Designing a nanobody against MANF, one replacement at a time

The target is mesencephalic astrocyte derived neurotrophic factor (MANF).

Target sequence: RRMWATQGLAVALALSVLPGGRALRPGDCEVCISYLGRFYQDLKDRDVTFSPSSVEKELIKFCREARGKENRLCYYIGATDDAATKIINEVSKPLAHHIPVEKVCEKLKKKDSQICELKYDKQIDLSTVDLKKLRVKELKKILDDWGETCKGCAEKSDYIRKINELMPKYAPKAAGSRTDL

Starting nanobody, numbered sequentially like the target: EVQLVESGGGVVQPGRSLRLSCAASGFTISKDSMHWVRQAPGKGLEWIGNIDDDGEISYNPSLKSLVTISRDDSTNTLYLQMNSLRAEDTAIYYCAKAAEGGGGGPGIRNLDYWGKGTLVTVSS

Co-folded model of the target and the binder:
């Protein structure tokens, strides 16, 4: 929950112990590496047979529960029912041979650059963030997470004011940290 | 009422380019995920791509090199630029809006408002 809210700088990707190390630029193939890394670990935890066909079957199943950016990844690699292209074997074959996820994602980037352009939404650390630097979409998300709406909001400053008004109620620890009192 | 009106279709020679327009009314186009979808004769729906409310654009990987999506917020209009058209690009082209709060994912599963479509015929 605070994984994405803690400055984003130490996002699990930077501290990851994934095979292939940290040779990639920060943020390159973020979703691909994180998602396929979790998938690979799931295969190992359940002791799945590492054949290309077994891995492919398991990836399709794993992708059925994917949401957001991870569902987009699943679409691009052909692991959803409505995917336009089917390059799933470019994932299942190398994973069946235990090729590091980072290397798999590098090769997938050559097939479709969108695969490696996917990034998770940055979680907002309410104790440190400068609300003025956020886009209106991000401000609305903060309110949506609280179950609040900003009735009568026309400008960005209206959203910021509403968030500051509600912060003591929904994020008291962050409110204590942010106040200049 | 949400309305989407596609235009710019017609008969075009192979190898030519074509720009389709989708005029939106009843909502602000920049606040939603907007999509292009096509249906060739006798085929199922094929998702072309989308532009999200934050301006991020995603494409069907098989079409990415052939199309460009853009929007003009001042005219509340979505565009699809298509290049190097081929006979297999003959289709009805639809503009669609994602369901409110649907997140704008790829594919056609979350699209709740559709235009009537504009026919593009690529014929020599």
């Amino acid at each position: 929950r605070r994984m994405w809210a803690t400055q984003g700088l130490a996002v699990a990707l930077a501290l990851s112990v994934l095979p292939g190390g940290r040779a990639l630029r920060p943020g390159d193939c973020e979703v691909c590496i994180s998602y396929l890394g979790r998938f690979y670990q799931d295969l190992k935890d359940r002791d799945v047979t590492f054949s290309p066909s077994s891995v492919e079957k398991e990836l399709i199943k794993f992708c059925r529960e994917a949401r957001g950016k991870e569902n987009r990844l699943c679409y691009y690699i052909g692991a959803t029912d409505d995917a336009a292209t089917k390059i799933i074997n470019e994932v299942s074959k190398p994973l069946a041979h235990h090729i590091p996820v980072e290397k798999v994602c590098e090769k997938l980037k050559k097939k479709d650059s969108q695969i490696c352009e996917l990034k998770y939404d940055k979680q907002i650390d309410l104790s440190t963030v400068d609300l003025k630097k956020l886009r209106v979409k991000e401000l609305k998300k903060i309110l949506d997470d609280w179950g609040e709406t900003c009735k009568g909001c026309a400008e960005k400053s209206d959203y910021i004011r509403k968030i500051n008004e509600l912060m003591p109620k929904y994020a008291p620890k962050a409110a204590g940290s942010r106040t200049d009192l | 009422e949400v309305q989407l009106v596609e235009s710019g279709g017609g008969v075009v020679q192979p190898g030519r380019s074509l720009r389709l327009s989708c005029a939106a009314s009843g909502f602000t186009i920049s606040k939603d995920s907007m999509h292009w979808v096509r249906q060739a004769p006798g085929k199922g729906l094929e998702w072309i791509g989308n532009i999200d409310d934050d301006g991020e654009i995603s494409y069907n990987p098989s079409l990415k090199s052939l199309v460009t999506i853009s929007r003009d917020d001042s005219t509340n209009t979505l565009y699809l630029q298509m290049n190097s058209l081929r006979a297999e690009d003959t289709a009805i082209y639809y503009c669609a809006k994602a369901a409110e709060g649907g997140g704008g994912g790829p594919g056609i599963r979350n699209l709740d408002y559709w235009g009537k479509g504009t026919l593009v015929t690529v014929s020599s």

All structures and binding outcomes here are computational predictions, and none has been measured.

1. What does Ser58Gly, in the binder's CDR2, do to the starting design? Predicted affinity increases greatly, and this mutant becomes the reference, the best design so far on which the next is built. With serine, the nanobody cannot be placed reliably on the target. With glycine it settles, and position 58 lightly brushes target Arg72, Tyr76 and Gln114. Removing the side chain probably lets the backbone approach this surface.

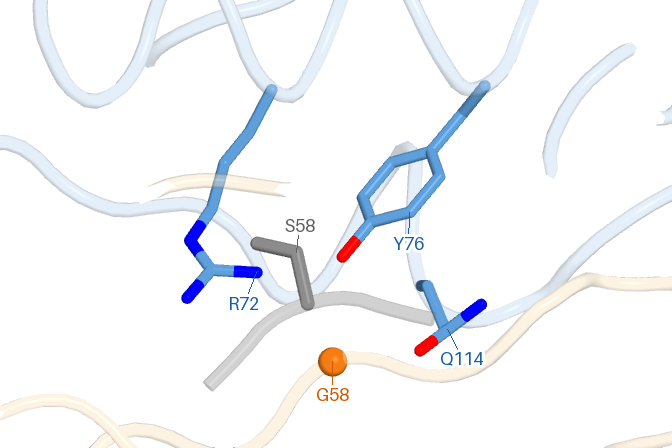
Ser58Gly near target Arg72, Tyr76 and Gln114, with the old side chain gray, the new residue orange and target residues blue. Throughout, dashed lines are the polar contacts of just the one model drawn; the discussion ignores those that don't recur across predictions.

2. How does a polar amide fare at the same position, in Gly58Asn? It ranks far worse, so Gly58 stays. The light contacts with target Arg72, Tyr76 and Gln114 give way to an uncertain placement of the whole binder. Asparagine can form hydrogen bonds, but like serine it seems to need more room than this spot offers.

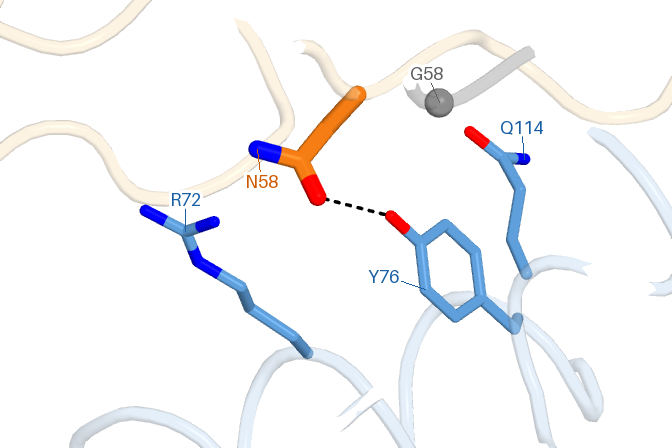
Gly58Asn beside target Arg72, Tyr76 and Gln114.

3. Does a positive charge in CDR3, through Gly102Arg, make a difference? The ranking is about the same, and the reference is unchanged. Neither glycine nor arginine keeps a lasting contact with the target, so the added charge apparently finds no dependable partner.

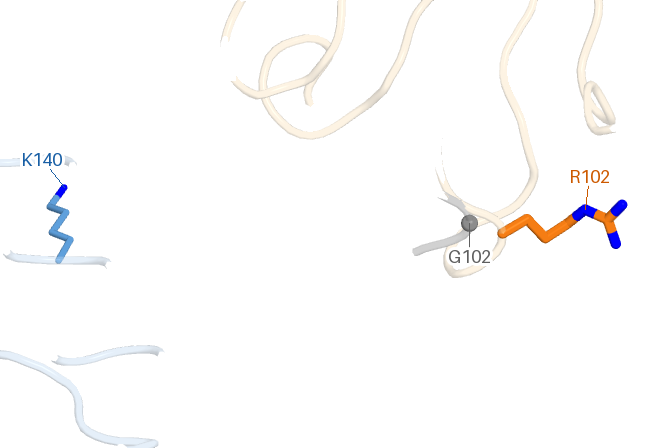
Gly102Arg with target Lys140.

4. What follows when Arg109Lys exchanges one basic CDR3 residue for another? Predicted affinity holds about level, and Arg109 is kept. The arginine rests against target Asp82 and forms a salt bridge with it, whereas lysine pairs with the neighboring target Asp81. One charge pair plausibly substitutes for the other.

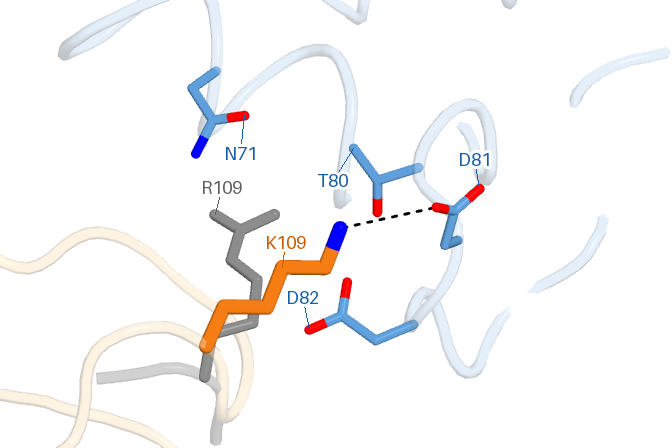
Arg109Lys among target Asn71, Thr80, Asp81 and Asp82.

5. How does Gly105Glu, an added acid in CDR3, compare? It ranks about even with the reference and is not carried forward. Glycine only grazes target Arg72, while glutamate lies against target Asn71 and hydrogen bonds to the backbone of target Gly68. Binder Pro61 and Gly104 also gain contacts, but binder Asp52 loses its salt bridge to target Arg72, and binder Glu56 loses packing. The gains and losses appear to cancel.

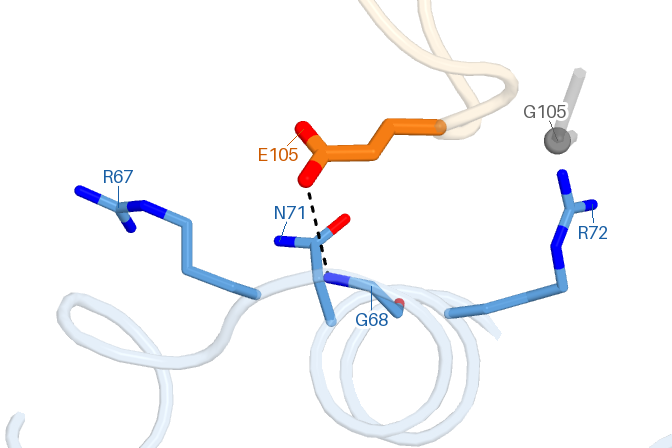
Gly105Glu with target Arg67, Gly68, Asn71 and Arg72.

6. What happens when Tyr59Ser removes an aromatic ring from CDR2? The replacement is predicted to impair binding, so Tyr59 remains. Both residues hydrogen bond to target Gln114 through their backbone, leaving no local explanation. Elsewhere, binder Glu56 loses its packing and salt bridge with target Arg72, and binder Arg109 its packing against target Asp82. These losses may outweigh new contacts by binder Pro61 and Lys64.

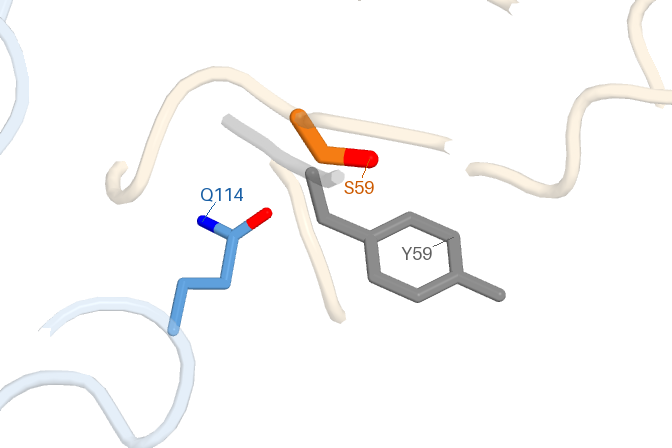
Tyr59Ser next to target Gln114.

7. What comes of Pro106Glu, which trades a rigid CDR3 residue for a flexible acid? Predicted affinity increases, and the mutant becomes the reference. Proline sits against target Arg72 and Tyr75, whereas glutamate lies along target Arg67 and hydrogen bonds to the backbone of target Gly68. The pose shifts: binder Trp47 meets target Arg72, and binder Asn60 and Pro61 meet target Tyr75, while binder Asp52 and Glu56 give up contacts. An acid beside the basic Arg67 may favor this arrangement.

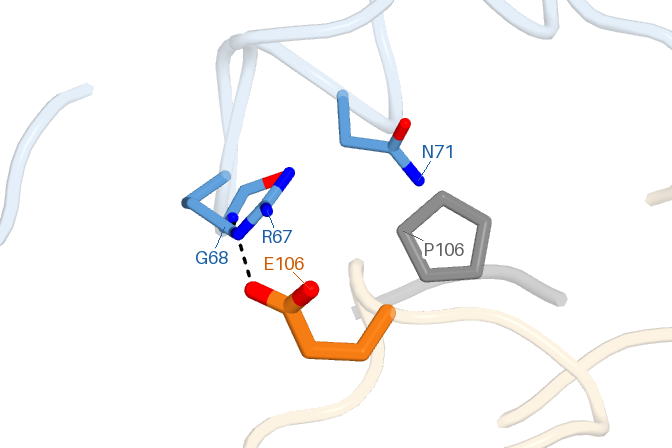
Pro106Glu with target Arg67, Gly68 and Asn71, the earlier binder laid onto the mutant's pose.

8. Does a small polar side chain in CDR3, from Gly102Ser, change anything? This mutant ranks better, and Ser102 joins Gly58 and Glu106 in the reference. Neither residue at 102 touches the target consistently, so contacts do not explain the gain. Serine might steady a useful loop shape, although arginine brings no such benefit in the earlier reference.

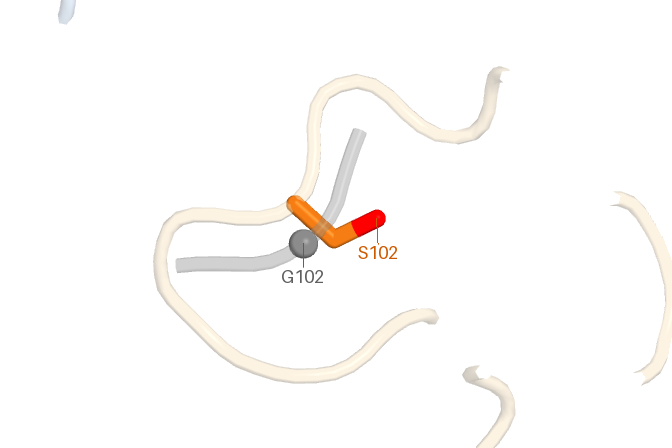
Gly102Ser with the earlier binder laid onto the mutant's pose and no target residue close enough to draw.

9. What is the effect of a large aromatic group in CDR2, as in Asp52Trp? Predicted affinity decreases sharply, and Asp52 stays. In the current reference the aspartate has no persistent target partner. Tryptophan presses against target Arg72 and Tyr75 and hydrogen bonds to target Tyr76, but the binder takes a different pose. The new contacts probably come at the cost of a better overall fit.

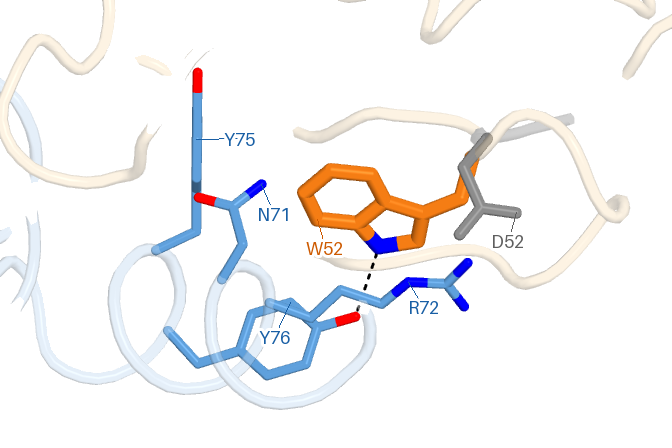
Asp52Trp with target Asn71, Arg72, Tyr75 and Tyr76, the earlier binder laid onto the mutant's pose.

10. And how does the neighboring Asp53Tyr fare? It ranks worse and is set aside. Aspartate forms a salt bridge with target Lys137, while tyrosine only leans on target Arg135 and Lys137. The salt bridge that binder Glu106 makes with target Arg67 in the reference also disappears. This basic patch seems to favor an opposite charge over a ring.

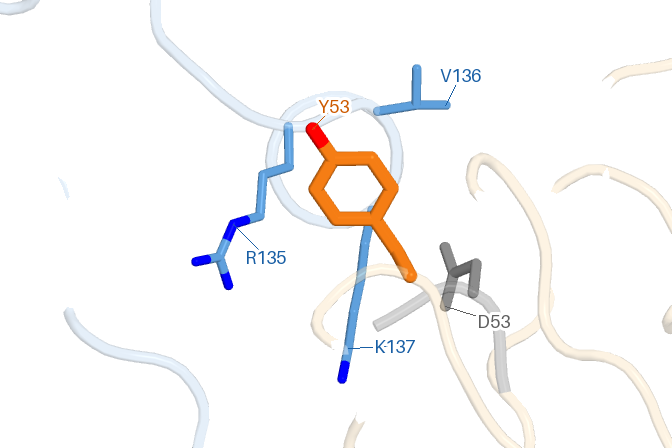
Asp53Tyr beside target Arg135, Val136 and Lys137.

11. What does another CDR3 acid, from Gly107Asp, do? It is predicted to impair binding severely, so Gly107 is retained. Glycine makes no regular target contact, yet with aspartate the binder has no reliable placement. The loop may need a backbone shape that glycine allows, or the added charge may be unwelcome near target Asp82.

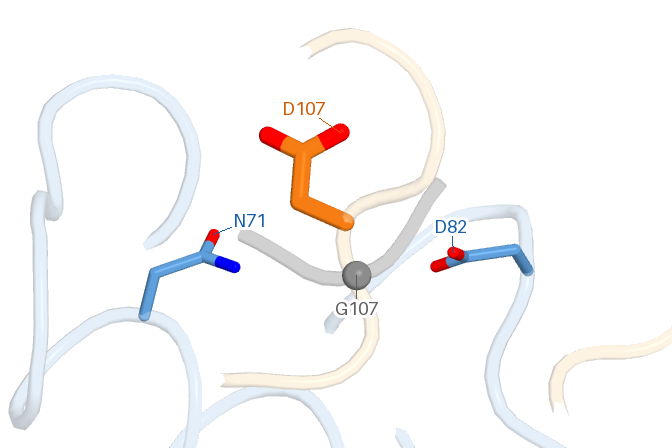
Gly107Asp with target Asn71 and Asp82, the mutant laid onto the reference pose.

12. How does a larger ring in CDR2, through Tyr59Trp, compare? Predicted affinity decreases, and tyrosine stays. Tryptophan keeps the backbone hydrogen bond to target Gln114 and adds packing against it, but binder Lys64 loses its salt bridge to target Asp112. Since serine also ranks worse here, tyrosine's size may best support the surrounding contacts.

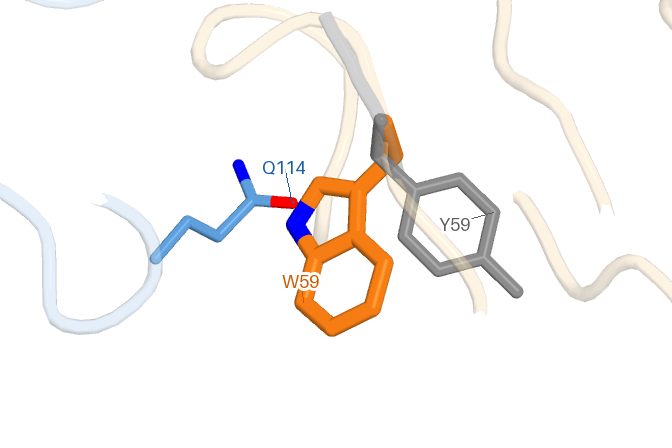
Tyr59Trp next to target Gln114.

13. What if Glu106Pro restores the original proline, now alongside Ser102? The mutant ranks far worse, and Glu106 is kept. The packing and salt bridge with target Arg67 give way to proline's contacts with target Arg72 and Tyr75. As the pose shifts, binder Asp52 and Glu56 regain earlier contacts, while framework Trp47, Pro61 and Lys64 each lose an interaction. This suggests that position 106 helps decide how the whole nanobody sits.

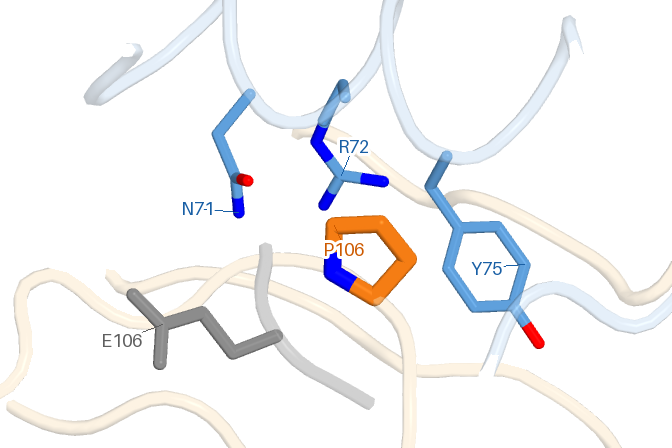
Glu106Pro with target Asn71, Arg72 and Tyr75, the earlier binder laid onto the mutant's pose.

14. How does CDR3 respond to the backbone constraint of Ser102Pro? Predicted affinity decreases steeply, so Ser102 remains. Neither residue holds a target contact, but the backbone of binder Gly105 loses its hydrogen bond to target Asn71. Proline restricts backbone angles and lacks an amide hydrogen, so it may distort the loop a few residues away.

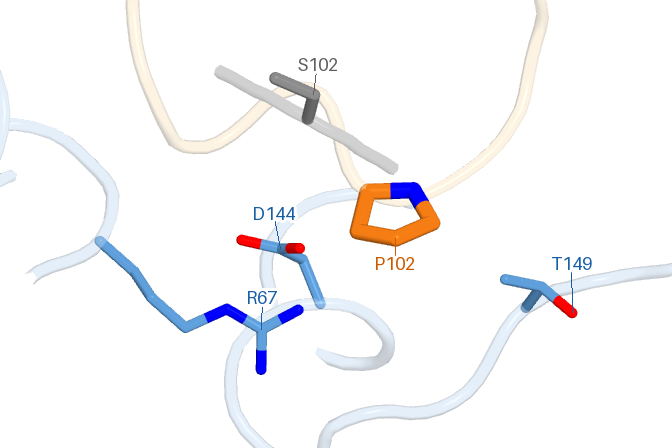
Ser102Pro with target Arg67, Asp144 and Thr149.

15. What does Gly58Tyr bring to CDR2? It ranks far worse, leaving Gly58 in place. Where glycine skims target Arg72, Tyr76 and Gln114, tyrosine reaches to target Leu118, and binder Tyr59 gains a backbone hydrogen bond to target Tyr76. These added contacts do not explain the drop. With serine, asparagine and tyrosine all far behind glycine, the likeliest reading is that a side chain here disturbs a close fit.

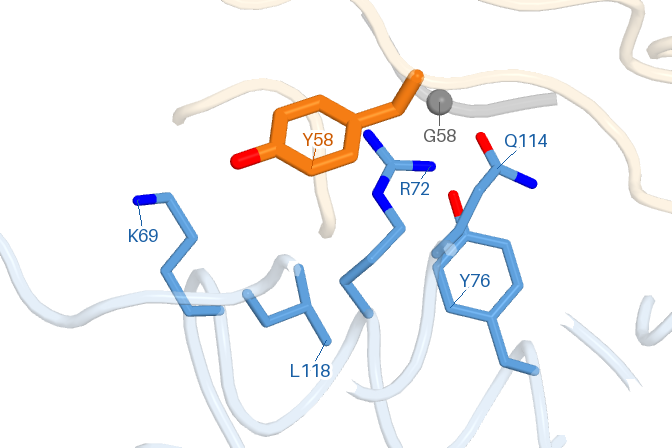
Gly58Tyr among target Lys69, Arg72, Tyr76, Gln114 and Leu118.

16. What happens when Glu106Tyr puts an aromatic ring in CDR3? The replacement is predicted to impair binding greatly and is dropped. Tyrosine rests on target Arg72 and makes a backbone hydrogen bond to target Asn71, in place of glutamate's pairing with target Arg67. The pose shifts, with binder Asp52 and Glu56 gaining contacts as Trp47, Pro61 and Gly104 lose them. The resemblance to proline points to the missing acid as a likely cause.

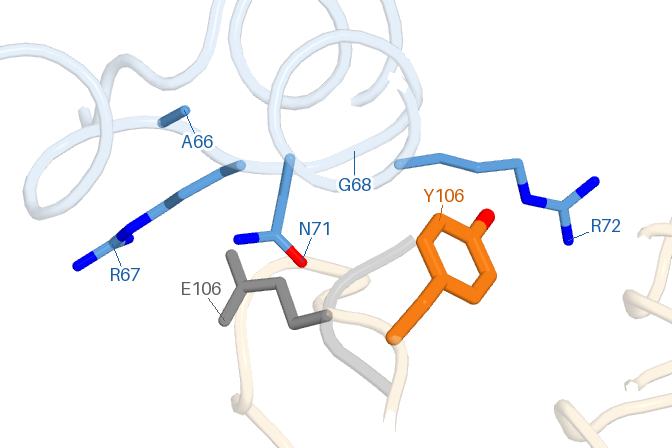
Glu106Tyr with target Ala66, Arg67, Gly68, Asn71 and Arg72.

17. How does a basic residue next door, from Gly105Arg, fare? Predicted affinity decreases strongly, and Gly105 stays. In the reference, its backbone hydrogen bonds to target Asn71 and to the backbone of target Arg72. Arginine instead bonds to the backbone of target Arg64 and brings its positive charge near target Arg67. The pose shifts, and binder Glu106 loses its packing against Arg67 and pairs with target Arg72. Repulsion may contribute, since glutamate at 105 is tolerated, though in an earlier reference.

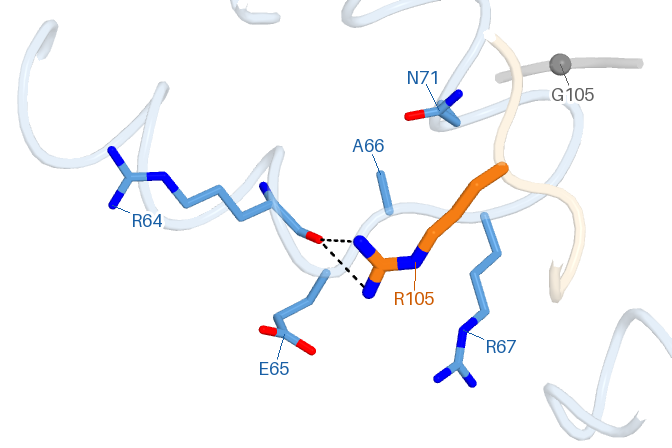
Gly105Arg with target Arg64, Glu65, Ala66, Arg67 and Asn71, the earlier binder laid onto the mutant's pose.

18. What follows from removing a CDR2 charge with Glu56Ser? The ranking hardly moves, and the reference keeps Glu56. Glutamate forms a salt bridge with target Lys69, whereas serine has no lasting contact. That bridge apparently adds little, perhaps because pairing the charges only just repays their lost interactions with water.

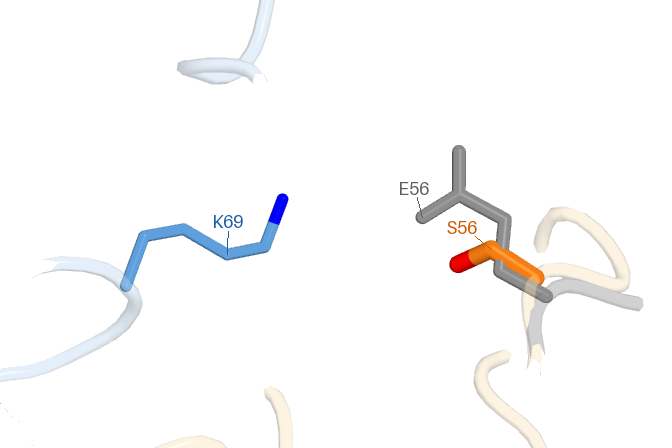
Glu56Ser beside target Lys69.

The best design overall is Ser58Gly + Gly102Ser + Pro106Glu. It ranks far better than the start and has a confidently predicted interface.

Final sequence: EVQLVESGGGVVQPGRSLRLSCAASGFTISKDSMHWVRQAPGKGLEWIGNIDDDGEIGYNPSLKSLVTISRDDSTNTLYLQMNSLRAEDTAIYYCAKAAEGSGGGEGIRNLDYWGKGTLVTVSS

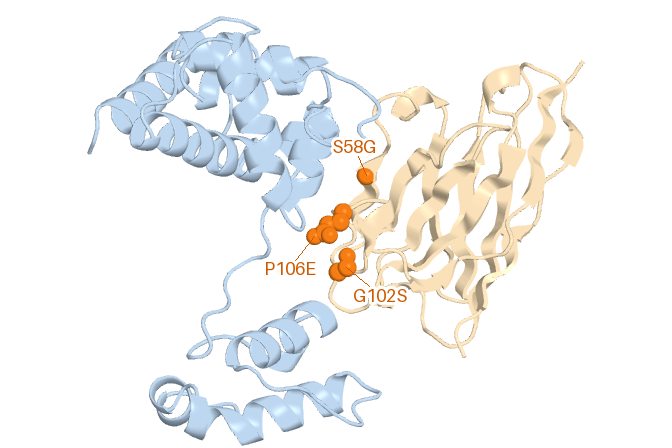
The final complex, with the target pale blue, the binder pale orange and the side chains that differ from the start as orange spheres.

The predictions favor a binder that gathers closely around the helical target residues Asn71, Arg72, Tyr75 and Tyr76. Framework Trp47 and Pro61 supply the packing, while binder Asn50, Arg109 and the backbones of Gly104 and Gly105 supply hydrogen bonds. Alongside, the backbone of binder Tyr59 holds target Gln114, and binder Lys64 pairs with target Asp112. Among the residues tried, this fit is best served by glycine at 58 and tyrosine at 59.

They also favor acids at binder positions 106 and 53, facing target Arg67 and Lys137, whereas the acid at 56 appears dispensable. Ser102 and Gly107 are preferred despite having no lasting target contact, probably for the shape they give CDR3. The changes predicted to impair binding, and so to avoid, are a side chain at 58, tryptophan at 52, serine or tryptophan at 59, proline at 102, arginine at 105, aspartate at 107, and loss of the acid at 53 or 106.